Client: My target is an SOS-response transcriptional repressor, or possibly one domain of it: MYSYLKGKIVERGMRQTIIADALGITPKSLGLKLAGKRDFKWDEVCLIQSRFFPDIDKDTLFMAAEERKGA

My starting binder is this antibody Fv: VH: EVQLLESGGGLVQPGGSLRLSCAASGLTISSYAMTWVRQAPGKGLEWVSGISGKVGVTYYADSVKGRFTISRDNSKNTLYLQMNSLRAEDTAVYYCAKARNLSFYLDYWGQGTLVTVSS VL: DIQMTQSPSSLSASVGDRVTITCRSSQGIDDDLAWYQQKPEKAPQSLIYAASTLQSGVPSRFSGSGSGTDFTLTISNLQPEDFATYYCQQYDTVPRTFGGGTKVEIK

Backbone model:
């Protein structure tokens, strides 16, 4: 699960449907990817970071959902 | 009543350029993902390009990347496909199509416009 | 890219027959599959989306099934107007990809 990314989407008042539209995938598919049940393609990672979170590097943005370790 | 009317097809030499237009009525083009699909004579359907509805992210098939540019003019409610460096294998009927809201299957199609690339 | 393998490439059938067309994706696409009908010299028309949901106005003799990688389109009680080519398409991800088509010919 990509809890950091999900949290940033909410924190910045974004809708998942807007992100799904930009990626060219359904909201259901985005939900599965965010839950870690389906992999993001590299192009999707790049697009999310560059268009929605250009101020956060990809490694931080897509950190896994385990514990927040000194982040 | 949704209508999509393609235009701008014709005969062009290899290396030439054309711009296809898709005039929409009965819908606001910027609210939906829009798509170009082509069909070479006697062949199947091939997805060419798309533009997402809200953010306007553009996508291209590898076969056309760098040569074709999808765009839209919201004031004219019109989708465009600028085709540069045309090749014989680009010969096809080009269809404009609209994706359904919050989905990407194509629920309305235009009638198509023929592009022939021949010397 | 997701490859869509459609079979058969053509078939012949009589009015009243039941025909089945299959479509297989190279990876899981959940139910993000559409079926289109194209009559000669015409633009394609949507038949089915989400693998099994009929588009409004489509006769109930058309049905779709499947999820994941294996999908079918079934036409029960084939009618003369069903002479056409049928395409499956995945819309799970970009680039969108179509099957190669199945031409249905009426005997």
């Amino acid at each position: 699960m990509y809890s950091y990314l999900k949290g940033k989407i909410v924190e910045r008042g974004m809708r998942q449907t807007i992100i799904a539209d930009a990626l060219g995938i359904t909201p259901k598919s985005l939900g599965l990817k965010l839950a870690g049940k389906r992999d993001f393609k590299w192009d999707e990672v790049c697009l999310i970071q560059s268009r929605f979170f250009p101020d956060i590097d990809k490694d931080t943005l897509f950190m896994a959902a385990e514990e927040r370790k000194g982040a | 009543e949704v209508q999509l009317l393609e235009s701008g097809g014709g005969l062009v030499q290899p290396g030439g350029s054309l711009r296809l237009s898709c005039a929409a009525s009965g819908l606001t083009i910027s609210s939906y993902a829009m798509t170009w699909v082509r069909q070479a004579p006697g062949k199947g359907l091939e997805w060419v390009s798309g533009i997402s509805g809200k953010v306007g992210v553009t996508y291209y098939a590898d076969s056309v990347k760098g040569r074709f540019t999808i765009s839209r003019d919201n004031s004219k409610n019109t989708l465009y496909l600028q085709m540069n460096s045309l090749r014989a294998e680009d010969t096809a009927v080009y269809y404009c199509a609209k994706a359904r809201n919050l989905s990407f299957y194509l629920d309305y199609w235009g009638q198509g416009t023929l592009v022939t690339v021949s010397s | 890219d997701i490859q869509m393998t459609q079979s058969p490439s053509s078939l012949s059938a009589s009015v009243g027959d039941r025909v089945t067309i299959t479509c297989r994706s190279s990876q899981g696409i959940d139910d993000d599959l559409a079926w289109y009908q194209q009559k000669p010299e015409k633009a394609p028309q949507s038949l089915i989306y989400a693998a099994s949901t009929l588009q409004s106005g489509v006769p109930s003799r058309f049905s779709g099934s499947g999820s994941g990688t294996d999908f079918t389109l079934t036409i029960s009680n084939l009618q003369p107007e069903d002479f056409a080519t049928y395409y499956c398409q995945q819309y799970d991800t970009v680039p969108r990809t179509f099957g190669g088509g199945t031409k249905v010919e009426i005997k």

Where do they meet?

Consultant: The structures and binding effects here are model predictions, so experiments might show something different. H: and L: mark the binder's heavy and light chains, target residues have no prefix, and numbering runs sequentially along each chain.

The heavy chain's CDR-H2 sits against the target helix bearing Asp21, Ala22 and Leu23, while CDR-H3 reaches Thr17 and the loop at Gly24 and Ile25. The light chain meets Gly24 and the basic residues Lys28, Arg38 and Lys41.

Client: In what direction, if any, would H:Val57Arg move binding?

Consultant: Downward, by prediction, so the starting design stays. H:Val57 rests against Ala22 and Leu47, and with arginine the binder cannot be placed reliably. A long, charged side chain probably suits that nonpolar patch poorly.

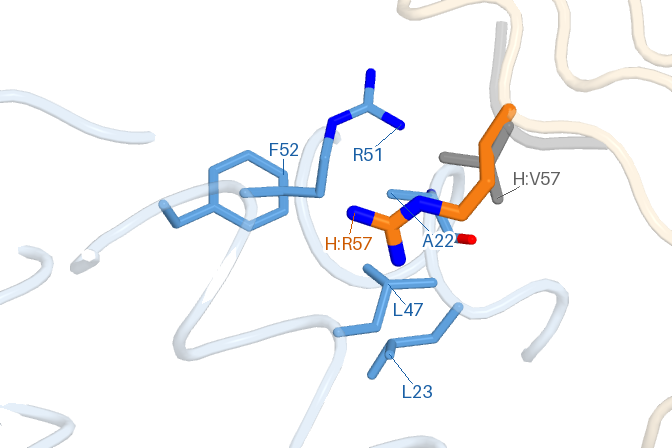
H:Val57Arg is overlaid on the earlier pose, with the old side chain gray, the new one orange, and target residues including Ala22, Leu47 and Arg51 blue. Throughout, dashed lines are the polar contacts of just the one model drawn; the text counts only contacts that most of the models share.

Client: So if I introduce L:Thr93Glu, does binding go down?

Consultant: No, predicted binding goes up, and the edit is kept. Threonine at this CDR-L3 position only grazes the target, whereas glutamate forms a salt bridge with Lys41. Its extra reach and negative charge likely explain the gain.

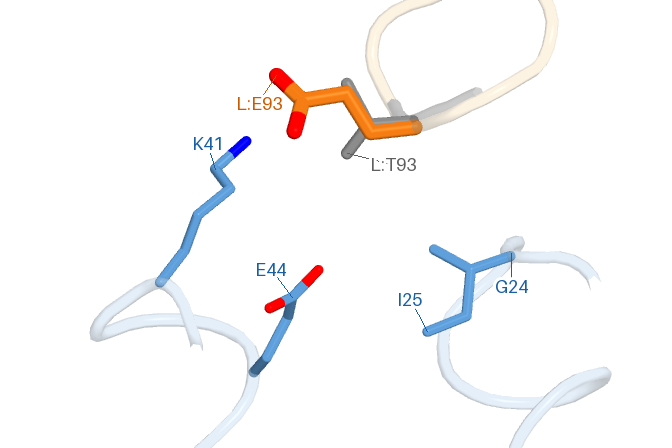
L:Thr93Glu is shown with Gly24, Ile25, Lys41 and Glu44.

Client: Can H:Asn101Leu/H:Phe104Gln/L:Asp30Gln be regarded as beneficial for engaging the target?

Consultant: Yes, it is predicted to help, and all three edits carry forward. In CDR-H3, H:101 has no lasting contact before or after, while H:Gln104 keeps phenylalanine's contacts with Gly24 and Ile25 but loses Asp21. In CDR-L1, L:30 trades a salt bridge with Lys28 for a hydrogen bond to Ser29 and packing against Arg38. H:Ser52 also gains contact with Ala22. Since the edits arrive together, none can take the credit alone.

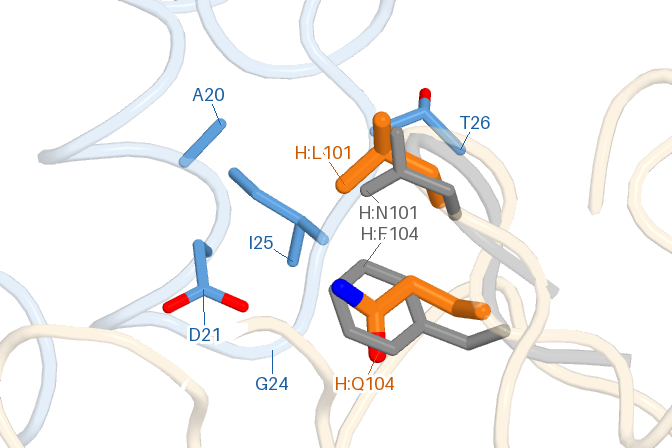
H:Asn101Leu/H:Phe104Gln is shown with Asp21, Gly24 and Ile25.

Client: True or false: with L:Thr53Asn, the binder no longer binds as well as the best design so far.

Consultant: False; it is expected to bind about as well. Neither residue makes a sustained target contact from this CDR-L2 position, and threonine stays.

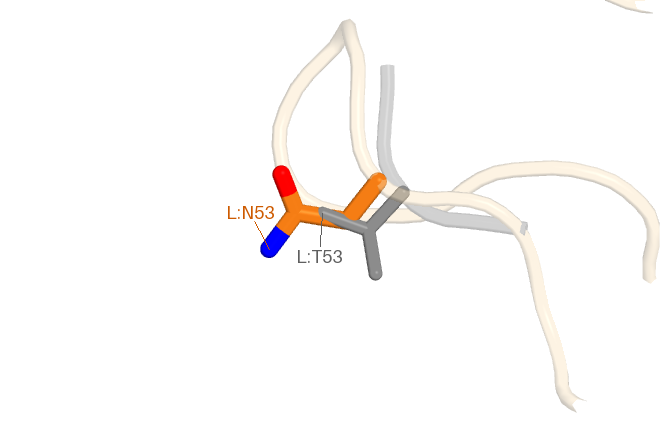
L:Thr53Asn is shown with no target residue near enough to draw.

Client: If H:Leu102Phe went in, would the complex be more or less stable?

Consultant: Less stable, as modelled, so leucine remains. In CDR-H3 it touches Thr17 and Pro27, while phenylalanine retains only Thr17. The flat ring may fit this surface less well than a branched chain does.

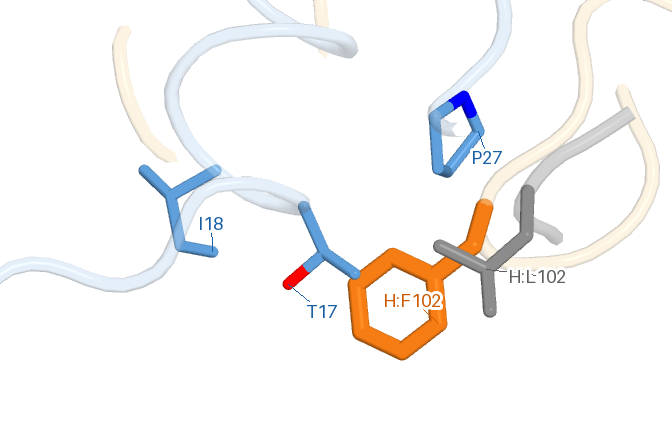
H:Leu102Phe is shown with Thr17, Ile18 and Pro27.

Client: Which way, if any, would H:Tyr59Ser move binding?

Consultant: Sharply downward in the prediction, so it is dropped. This CDR-H2 tyrosine hydrogen-bonds to the backbone of Ala22 and Leu23, and the serine variant has no dependable bound arrangement. Serine also has a hydroxyl, but is presumably too short to deliver it there.

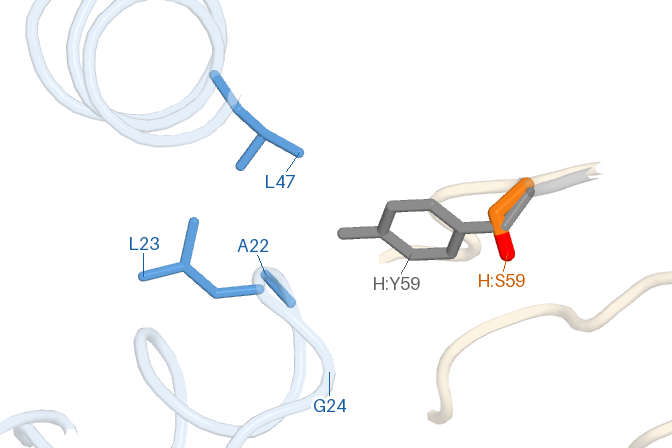
H:Tyr59Ser is overlaid on the earlier pose beside Ala22, Leu23 and Gly24.

Client: And if I introduce H:Tyr59Met, does binding go down?

Consultant: Yes, computed binding drops steeply, and tyrosine stays. Methionine lies against Gly24 but makes neither backbone hydrogen bond. The light chain's contacts shift too: L:Asp32 gains Thr26 and L:Glu93 pairs with Lys33, while L:Gln30 loses Ser29 and Arg38. Together, serine and methionine suggest that the position needs both reach and a hydroxyl.

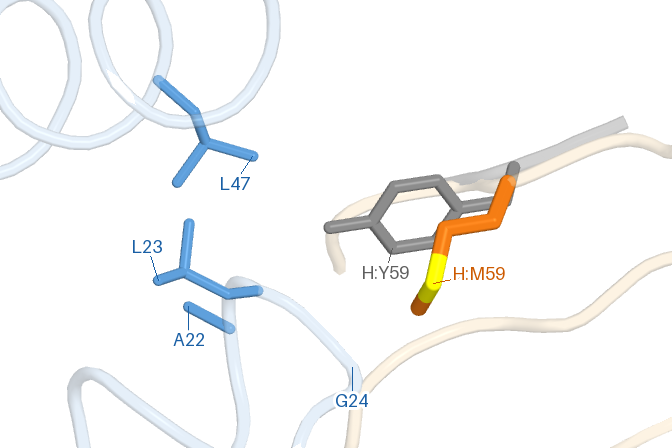
H:Tyr59Met is shown with Ala22, Leu23 and Gly24.

Client: Can H:Tyr105Asp be regarded as beneficial?

Consultant: Yes, the predicted benefit is large, and it joins the best design so far. Neither residue holds a steady target contact from this CDR-H3 position, so the contacts don't explain it. Altered loop shape or longer-range attraction to the target's basic residues is possible, but speculative.

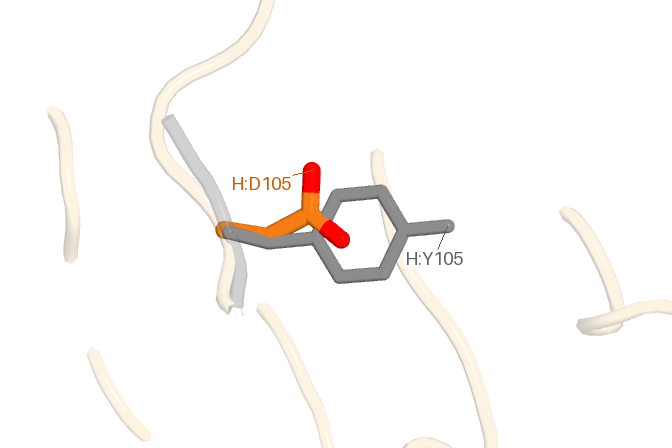
H:Tyr105Asp is shown with no target residue close enough to draw.

Client: True or false: H:Gly53Lys leaves the binder weaker than the best design so far.

Consultant: True, it is predicted to bind far less well, so glycine stays. Lysine preserves this CDR-H2 position's backbone hydrogen bond to Asp21 and adds packing there, but H:Ser52 loses Ala22 and H:Gln104 loses Ile25. The added side chain may push neighbouring contacts out of place.

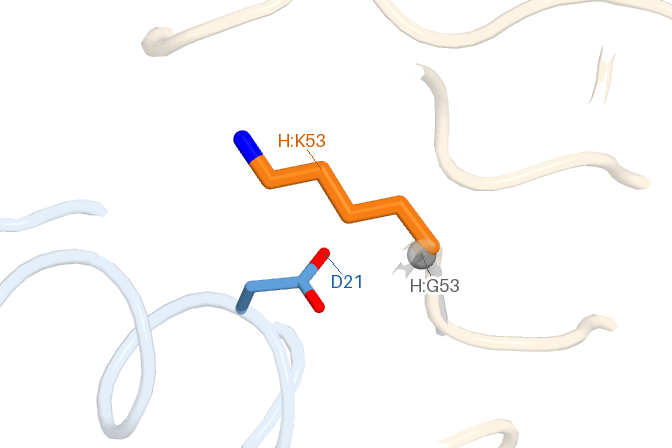
H:Gly53Lys is shown with Asp21.

Client: With L:Asp31Arg, would the complex be more or less stable?

Consultant: Much less stable, by prediction, and the edit is discarded. In the best design so far, this CDR-L1 aspartate forms a salt bridge with Lys28. Arginine finds no lasting partner and probably repels that lysine. A backbone hydrogen bond gained between H:Val55 and Arg51 does not compensate.

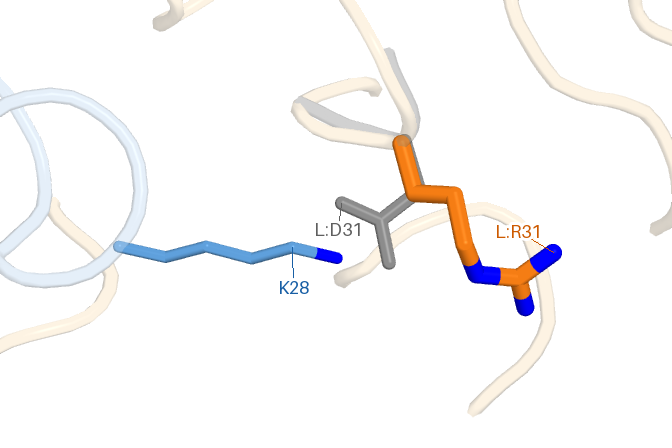
L:Asp31Arg is shown with Lys28.

Client: In what direction, if any, would L:Tyr91His move binding?

Consultant: Downward, as computed, so tyrosine is retained. From CDR-L3 it brushes Gly24 and Thr26, while histidine brushes only Thr26. Elsewhere H:Leu102 gains Pro27 and L:Val94 gains Gly24, but H:Gln104 loses Gly24 and Ile25. The larger ring may help indirectly by positioning CDR-H3.

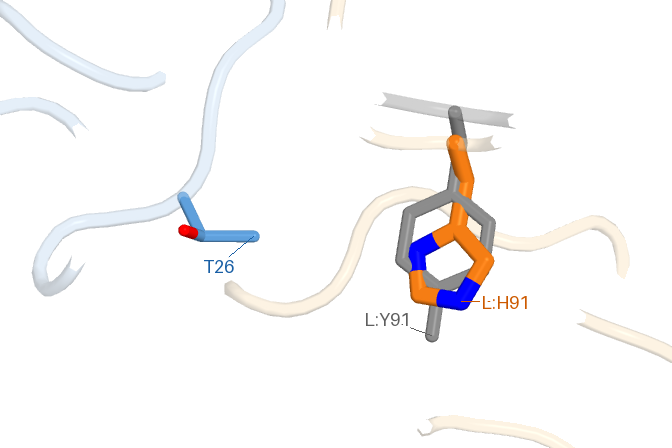
L:Tyr91His is shown with Thr26.

Client: So if I introduce H:Leu102Val, does binding go down?

Consultant: Yes, it is expected to drop, and leucine stays. Leucine now rests on Thr17; valine touches Pro27 instead. H:Gln104 also loses Gly24 and Ile25, and L:Asp32 loses its hydrogen bond to Ser29. With both phenylalanine and valine faring worse, leucine's intermediate size seems to suit the site.

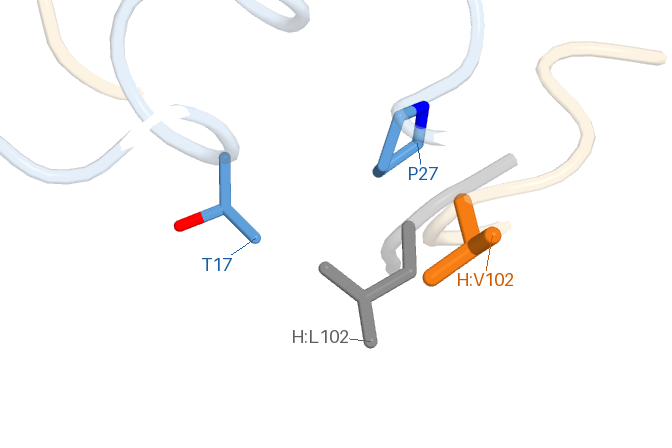
H:Leu102Val is shown with Thr17 and Pro27.

Client: Would H:Ser52Ile count as beneficial for engaging the target?

Consultant: No, it is predicted to be highly detrimental and is not kept. This CDR-H2 serine nestles against Asp21 and Ala22, while the isoleucine variant yields no trustworthy placement. There may be too little room beside the helix for a branched side chain.

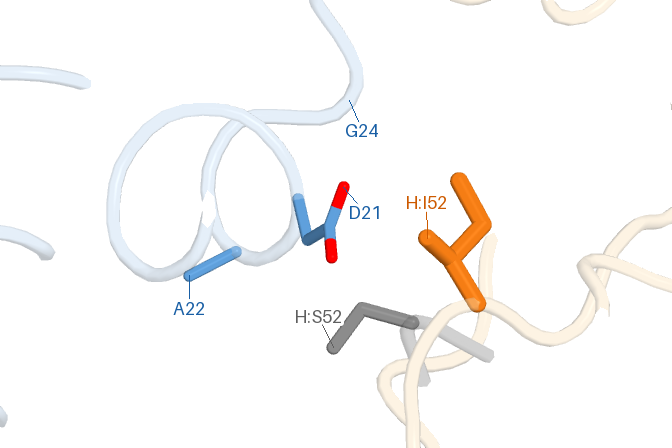
H:Ser52Ile is shown with Asp21, Ala22 and Gly24.

Client: True or false: with L:Gly28Trp/L:Gln30Trp/L:Asp92Glu, binding falls below that of the best design so far.

Consultant: True, modelled binding is weaker, so none carries forward. L:Trp28 makes a backbone hydrogen bond to Arg38, which glycine only skims. L:Trp30 lies against Leu32, giving up glutamine's contacts with Ser29 and Arg38. L:Glu92 keeps the salt bridge to Arg38, adds packing there and hydrogen-bonds to Ser29, while L:Tyr91 settles against Thr26. These contacts don't clearly explain the decline, and no single edit can be blamed.

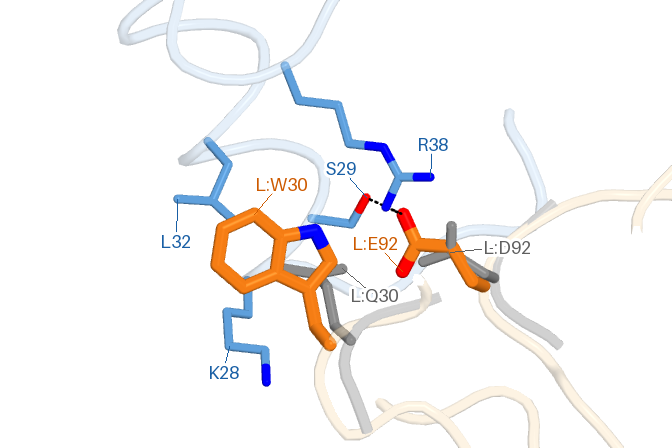
L:Gln30Trp/L:Asp92Glu is shown with Ser29, Leu32 and Arg38.

Client: If H:Ser52Thr/H:Gly53Asn/L:Gln30Trp went in, would the complex be more or less stable?

Consultant: Far less stable, the prediction says, so the variant is set aside. H:Thr52 still touches Asp21 and Ala22, and H:Asn53 keeps the backbone bond to Asp21. L:Trp30 meets Leu32 and Arg38 but lacks the bond to Ser29. L:Asp32 also loses Ser29, and H:Gln104 loses Gly24 and Ile25, although L:Tyr91 gains Thr26 and L:Val94 gains Gly24. Added bulk may shift the interface, but the edits' effects cannot be separated.

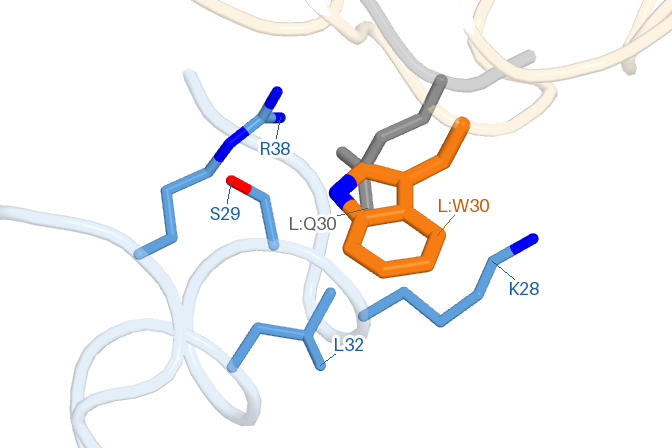
L:Gln30Trp is shown with Lys28, Ser29, Leu32 and Arg38.

Client: Which way, if any, would H:Ala33Leu/H:Val57Ala/L:Asp32Leu move binding?

Consultant: Steeply downward, by prediction, and none is adopted. Beforehand, H:Ala33 in CDR-H1 grazes Asp21, H:Val57 covers Ala22 and Leu47, and L:Asp32 hydrogen-bonds to Ser29. Afterward, the binder's placement is too uncertain to read contacts. Crowding, reduced nonpolar packing and a lost hydrogen bond are all plausible contributors.

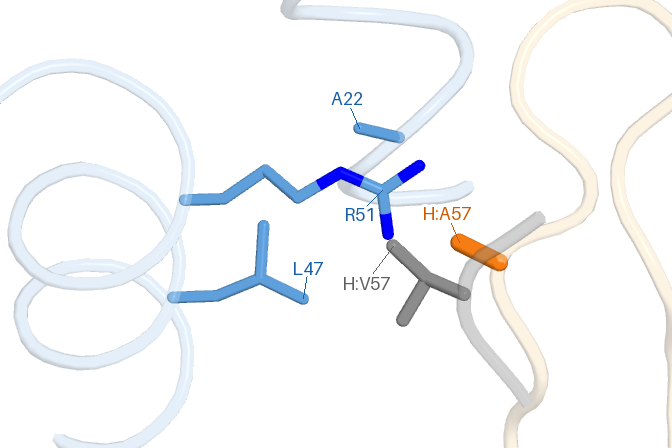
H:Val57Ala is shown with Ala22, Leu47 and Arg51.

Client: If I introduce H:Ser52Val, does binding go down?

Consultant: Yes, predicted binding falls a long way, so serine stays. Its fit against Asp21 and Ala22 gives way to an uncertain pose, as with isoleucine. Valine, isoleucine and threonine all branch close to the backbone, which may be unwelcome here, though threonine appears only alongside other edits.

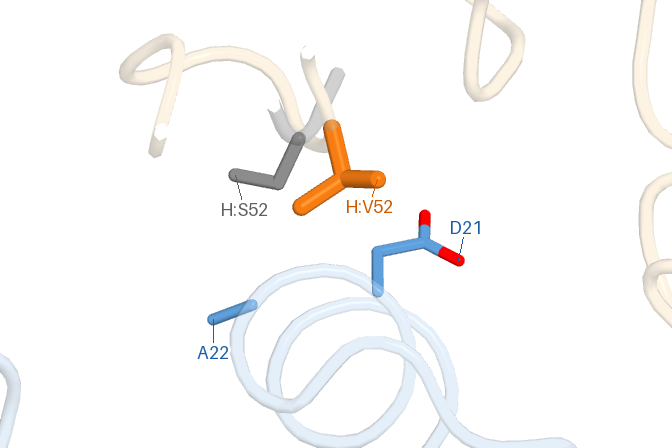
H:Ser52Val is shown with Asp21 and Ala22.

Client: Which design is best overall?

Consultant: The one carrying H:Asn101Leu/H:Phe104Gln/H:Tyr105Asp/L:Asp30Gln/L:Thr93Glu. It is predicted to bind far better than the start, with a confidently modelled interface. Its sequence is: VH: EVQLLESGGGLVQPGGSLRLSCAASGLTISSYAMTWVRQAPGKGLEWVSGISGKVGVTYYADSVKGRFTISRDNSKNTLYLQMNSLRAEDTAVYYCAKARLLSQDLDYWGQGTLVTVSS VL: DIQMTQSPSSLSASVGDRVTITCRSSQGIQDDLAWYQQKPEKAPQSLIYAASTLQSGVPSRFSGSGSGTDFTLTISNLQPEDFATYYCQQYDEVPRTFGGGTKVEIK

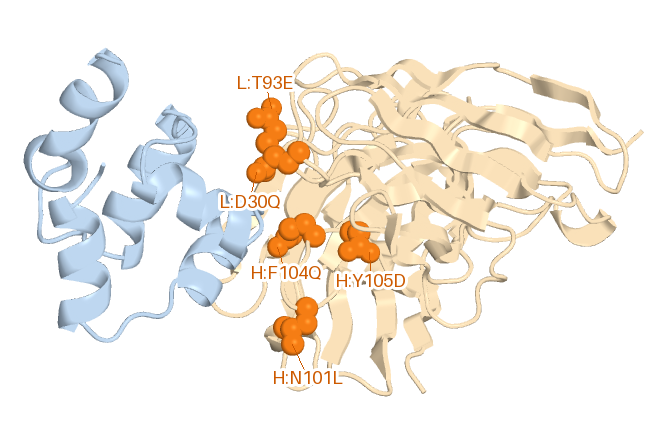
The final complex shows the target in pale blue and the binder in pale orange, with side chains that differ from the start as orange spheres.

Client: What does this target want from a binder?

Consultant: Against the helix at Asp21 to Leu23, the predictions favor a close-fitting CDR-H2: small H:Ser52 and H:Gly53, nonpolar H:Val57 over Ala22 and Leu47, and H:Tyr59 reaching the backbone with its hydroxyl. In CDR-H3, they favor medium-sized H:Leu102 on Thr17, and H:Asp105 despite its lack of steady contact. H:Gln104 lies on Gly24 and Ile25, contacts that several weaker variants lose, though its benefit is seen only together with H:Leu101 and L:Gln30.

On the light chain, they favor acidic side chains facing basic ones: L:Asp31 with Lys28 and L:Glu93 with Lys41, alongside L:Asp92 with Arg38. Polar L:Gln30 and L:Asp32 supply hydrogen bonds to Ser29.

They argue against bulk at H:52 or H:53, arginine at H:57 or L:31, resizing H:Leu102, and giving up the tyrosine at H:59 or L:91. A new contact is a poor guide by itself, because several variants gain one while losing others and are predicted to bind less well.